# Fitting a minibinder to a C40 family peptidase

A phenylalanine sits on one helix of this target, a C40 family peptidase from Clostridiaceae, its aromatic ring set among small, polar neighbours in the sequence. The target chain shown may be only one domain of the protein. The binder was a 71-residue miniprotein of strands and helices.

Target sequence: MWKIWGDGFLKVKVNDTYGYLPVEGSATVTATDEETLKALEEKAQAQSTVNFRQSIVTYALQFVGGRYSYGGSDPHTGVDCSGFTRYVMQHAAGLSISRSSGGQASQGRSVSADQMRPGDLIFYGSGSSINHVAMYIGNGEVVHSSTYSTGIKTSPWNYRTPVKIVNVLGD

Starting binder: QKEYEIYRMSDNYYFYFQLKDGKWVLYRLVEADGELYLVATQLAVGDTIEEALEKYFKKNPFFKRIYEKNQ

Every structure and outcome here came from computational prediction, and none was measured in an experiment. Each variant was compared with the working design, meaning the best so far. At first that was the starting binder, which had no reliable placement on the target.

## 1. Glu5Ser, Tyr13Asn and Arg65Lys

This variant, changed in the binder's first strand, second strand and second helix, ranked worse. All three side chains became smaller, but neither design docked reliably, so contacts could not explain the result. The starting binder was kept.

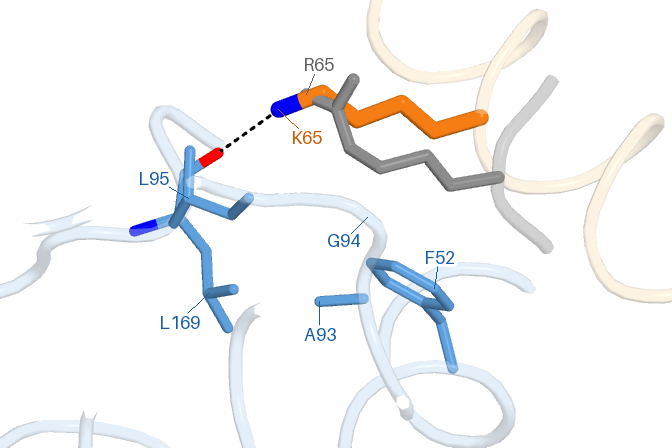
Arg65Lys near target Phe52, Ala93 and Leu95, with the old side chain gray, the new one orange and target residues blue. These views use one predicted model apiece and draw its polar contacts as dashes; the text follows the consensus of the predictions, so the two can differ.

## 2. Arg65Ile

With Arg65Ile alone, predicted affinity was lower. A long, flexible, positive helix residue became a short, branched hydrocarbon. Losing reach or charge may have mattered, although the placement was too uncertain to tell. Arg65 stayed.

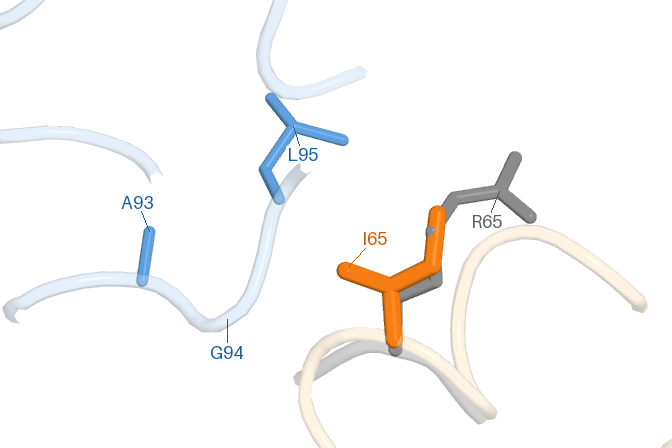
Arg65Ile beside target Ala93, Gly94 and Leu95, with the old binder laid onto the new pose.

## 3. Leu36Tyr, Val39Ser and Arg65Ser

These substitutions were together predicted to bind worse and were dropped. The binder's fourth strand gained an aromatic ring and traded valine for a small hydroxyl side chain, while helix position 65 lost its charge. With no dependable complex, the cause remained unclear.

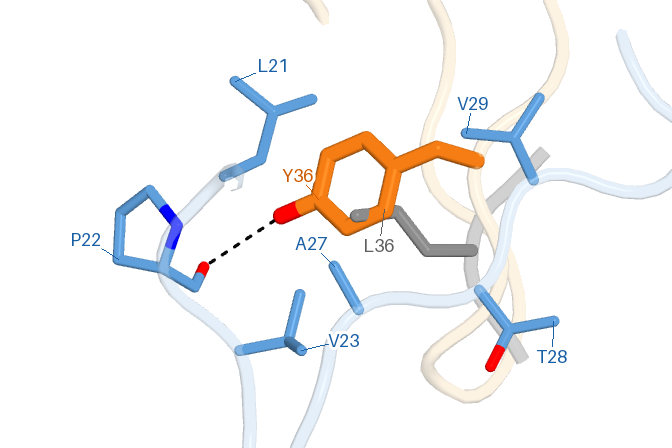
Leu36Tyr near target Leu21, Pro22, Ala27, Thr28 and Val29.

## 4. Arg28Gln, Glu31Tyr and Tyr37Arg

This combination was expected to reduce affinity. It removed a positive and a negative charge from the binder's third strand and replaced a ring with a positive charge on the fourth. Docking remained unresolved, and the starting binder again stood.

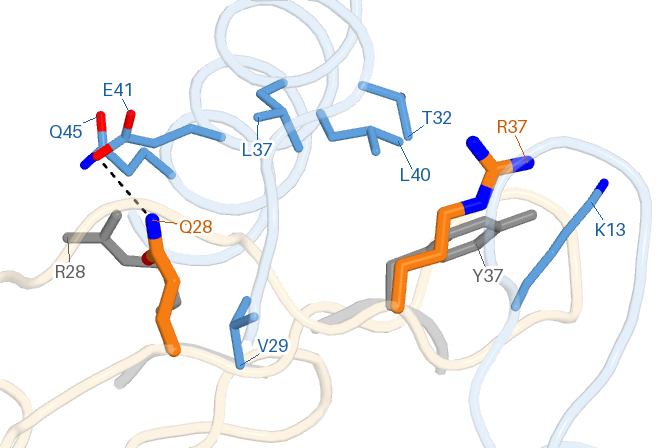
Tyr37Arg and Arg28Gln near target Thr32, Leu37, Leu40 and Glu41.

## 5. Glu35Lys

The modelled interface improved with Glu35Lys, and this variant became the working design. The binder now had a credible placement, in which Lys35, on its fourth strand, only grazed target Thr30.

So light a contact hardly explained the gain. The target carries several glutamates in this region, so reversing the charge may have eased repulsion, but no salt bridge from Lys35 appeared.

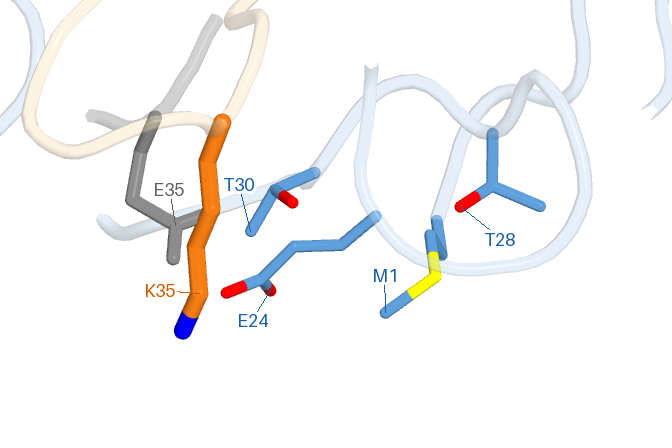
Glu35Lys near target Glu24, Thr28 and Thr30.

## 6. Tyr7Arg, Val39Thr and Thr41Lys

The three substitutions together ranked better and were carried forward. On the fourth strand, binder Val39 had rested against target Leu37 and Glu41, whereas Thr39 hydrogen-bonded to Glu41. Threonine keeps valine's branched shape while adding a hydroxyl that suits a carboxylate.

Binder positions 7, on the first strand, and 41, in a loop, had no persistent target contact before or after. Elsewhere, binder Tyr13 lost its hydrogen bond to target Gln45, and binder Lys69 left target Ser55. Either the new bond or the added positive charge could have helped.

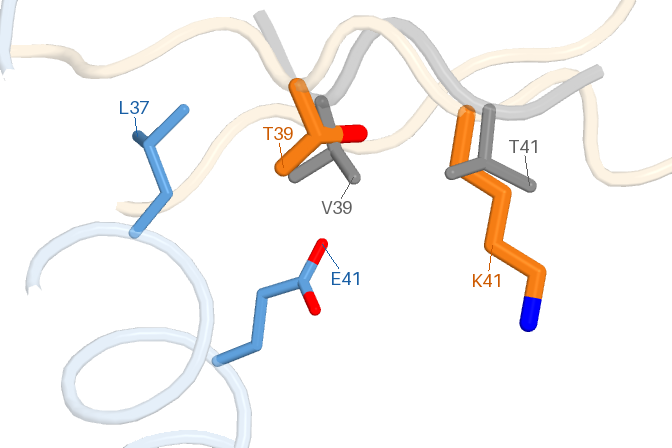
Val39Thr and Thr41Lys with target Leu37 and Glu41.

## 7. Asp11Ser

Asp11Ser left predicted affinity about the same. Both versions of this binder loop residue merely brushed target Asn51, suggesting that its charge mattered little. Binder Arg65 also lost its contact with target Phe52. The substitution was not kept.

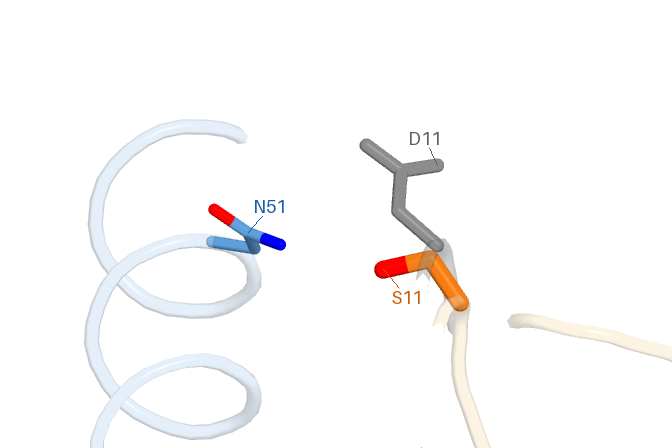
Asp11Ser beside target Asn51.

## 8. Leu36Val

The modelled interface deteriorated with Leu36Val. Binder Leu36, on the fourth strand, had nestled against target Ala27 and Val29 while its backbone hydrogen-bonded to those of Thr28 and Thr30. Val36 instead touched target Leu10, the binder shifted, and its Val30 lost contact with target Ala44.

Valine generally suits strands, so the likelier problem was fit: leucine's extra reach may have held the backbones in register. Leu36 stayed.

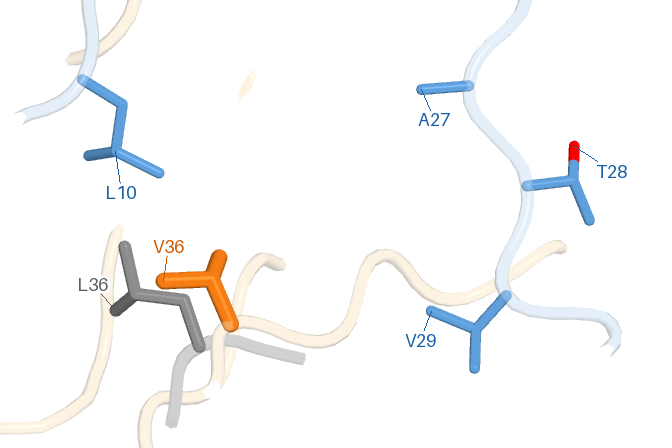
Leu36Val with target Leu10, Ala27, Thr28 and Val29.

## 9. Tyr4Phe

Tyr4Phe ranked about level with the working design. On the binder's first strand, tyrosine had lain against target Phe9 and Tyr20, while phenylalanine lay against Gly19 and Tyr20. Either ring could apparently cover this strand surface without needing a hydroxyl. Tyr4 was retained.

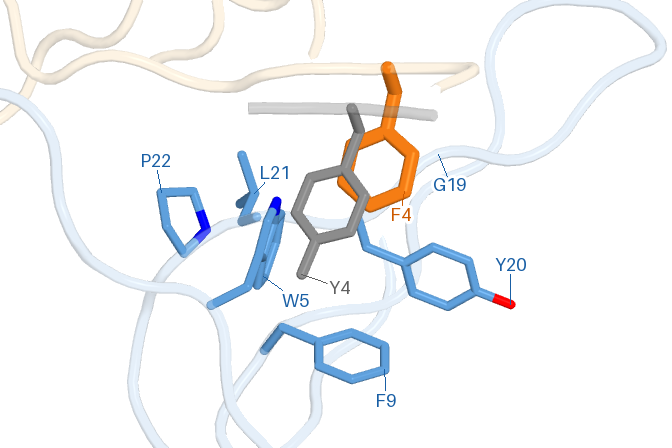
Tyr4Phe with target Phe9, Gly19 and Tyr20.

## 10. Tyr16Phe, Arg28Lys and Phe62Tyr

Though each was chemically conservative, these substitutions together were predicted to bind far worse. The binder lost its reliable placement, and the variant was discarded.

Binder Tyr16, on the second strand, had hydrogen-bonded to the backbone of target Gly19 and Tyr20 and leaned on Gly19 and Leu21. Phenylalanine lacks the hydroxyl for such bonds. Binder Arg28, on the third strand, had formed a salt bridge with target Glu41, which lysine might make with poorer geometry. Binder Phe62, on the second helix, had sat among target Thr49, Phe52, Leu169, Gly170 and Asp171, where an added hydroxyl might not fit. Any or all could have been responsible.

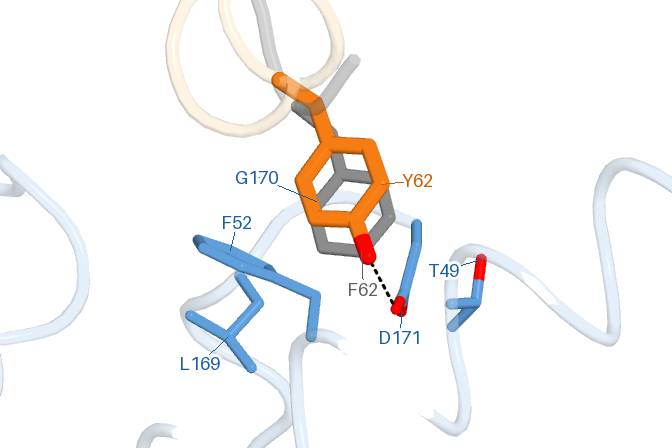
Phe62Tyr with target Thr49, Phe52, Leu169, Gly170 and Asp171.

## 11. Arg65Glu

Predicted affinity was far lower with Arg65Glu. Binder Arg65 had stretched from the second helix across target Phe52, Ala93 and Leu95, but with glutamate no trustworthy complex emerged.

Arginine's long hydrocarbon stem can cover nonpolar groups while its charge stays in water. Glutamate is shorter and probably brought an unwelcome negative charge to this hydrophobic patch. Arg65 remained.

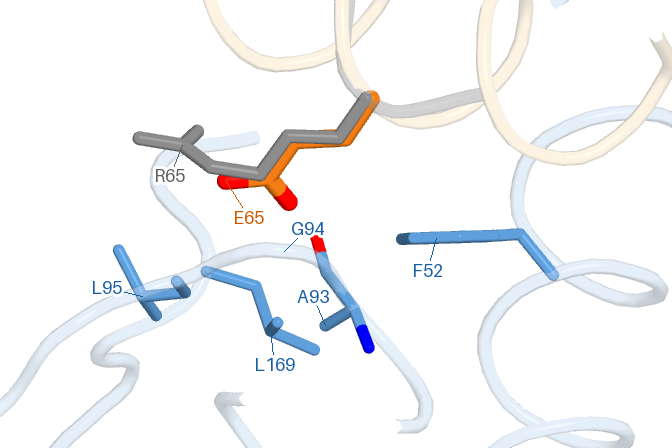
Arg65Glu near target Phe52, Ala93 and Leu95, with the variant laid onto the earlier design's pose.

## 12. Tyr13Met

Tyr13Met was expected to enhance affinity and joined the working design. Binder Tyr13, on the second strand, had touched target Gln45, whereas Met13 reached both Ala44 and Gln45. A flexible, unbranched side chain may have followed this helix surface more closely than a rigid ring.

Other contacts adjusted too. Binder Thr39 gained packing against target Leu37, while binder Val30 and Leu36 drew away from target Ala44 and Ala27, respectively.

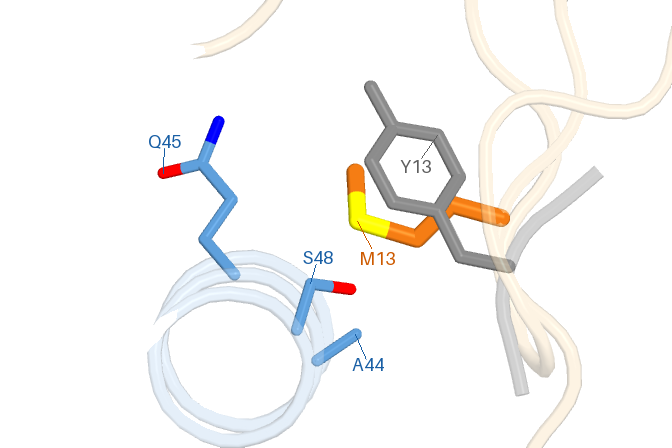
Tyr13Met with target Ala44, Gln45 and Ser48.

## 13. Met9Leu, Gln42Asn and Phe63Met

This variant was predicted to bind better and became the working design. Binder positions 9, on the first strand, and 42, in a loop, made no lasting target contact in either form. On the second helix, Phe63 had touched target Gln45, a contact Met63 did not keep.

The binder shifted. Its Tyr16 gained packing against target Leu21, its Val30 moved from Leu40 and Glu41 to Ala44, and its Thr39 exchanged packing on Leu37 for a renewed hydrogen bond to Glu41. The benefit was presumably indirect, through how the binder sat, and could not be assigned to one substitution.

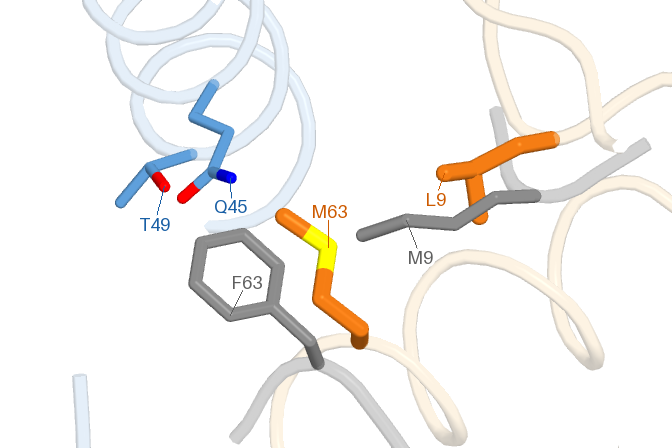
Phe63Met and Met9Leu with target Gln45 and Thr49.

## 14. Asn12His, Leu29Phe and Arg65Glu

The modelled interface deteriorated sharply with this set, which was not kept. Binder Asn12, in a loop, had only skimmed target Ala44 and Ser48, and binder Leu29, on the third strand, had lightly met Leu21 and Val29. Binder Arg65 had covered target Phe52 and Leu95.

Afterward the binder had no reliable placement. Arg65Glu had done similar damage alone in variant 11, so it may have sufficed here, leaving the effects of the two new rings unknown.

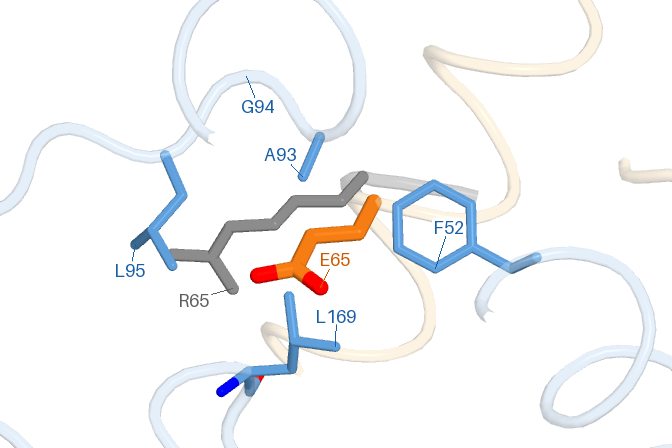
Arg65Glu near target Phe52, Gly94 and Leu95, with the variant laid onto the earlier design's pose.

## 15. Arg65Lys

Arg65Lys on its own made little difference to predicted affinity. Lysine preserved arginine's contacts with target Phe52 and Leu95 and added a hydrogen bond to the backbone of Gly94, with no evident benefit. Either long, positive side chain seemed to serve in this design, so lysine need not have caused the decline in variant 1. Arg65 was kept.

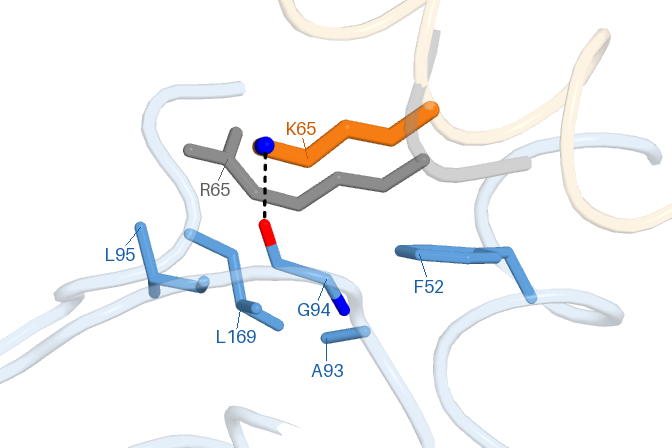
Arg65Lys with target Phe52, Gly94 and Leu95.

## The resulting design

The best design was variant 13, carrying Tyr7Arg, Met9Leu, Tyr13Met, Glu35Lys, Val39Thr, Thr41Lys, Gln42Asn and Phe63Met. It ranked far better than the starting binder, and its interface was predicted with confidence.

Final binder: QKEYEIRRLSDNMYFYFQLKDGKWVLYRLVEADGKLYLTAKNLAVGDTIEEALEKYFKKNPFMKRIYEKNQ

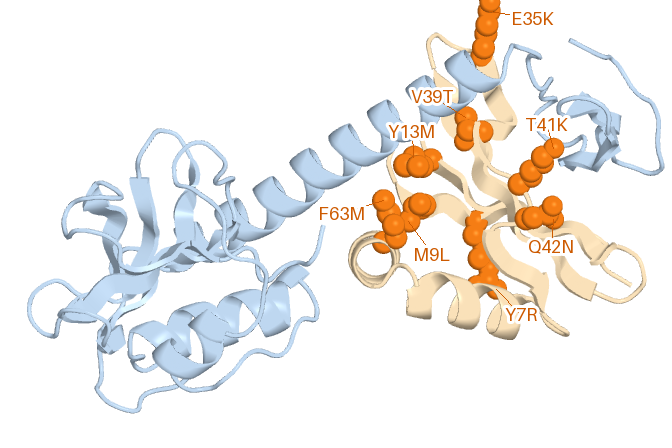
The whole final complex, with the target pale blue, the binder pale orange and side chains that differ from the start as orange spheres.

## What this target wants from a binder

Around target Phe52, the predictions favor a cover of hydrocarbon, supplied here by binder Phe62, Arg65, Ile66 and Lys69. Position 65, which also reached target Leu95, did best with a long, positive side chain.

Along the neighbouring target helix, they favor methionine at binder position 13 against Ala44 and Gln45. Target Glu41 was met by a salt bridge from binder Arg28 and a hydrogen bond from Thr39, while binder Ser10 hydrogen-bonded to target Ser48, though none of these was tested alone.

At the target loop around Thr30, they favor leucine at binder position 36, with its backbone paired to the target's, and lysine over glutamate at 35. Next to these, binder Tyr37 covered target Thr30, Thr32, Leu37 and Leu40. On the target's strands, either tyrosine or phenylalanine served at binder position 4, and binder Tyr16 bonded to the backbone of Tyr20.

The predictions argue against glutamate at binder position 65, valine at 36, and changing Tyr16, Arg28 and Phe62 together, even to close chemical relatives.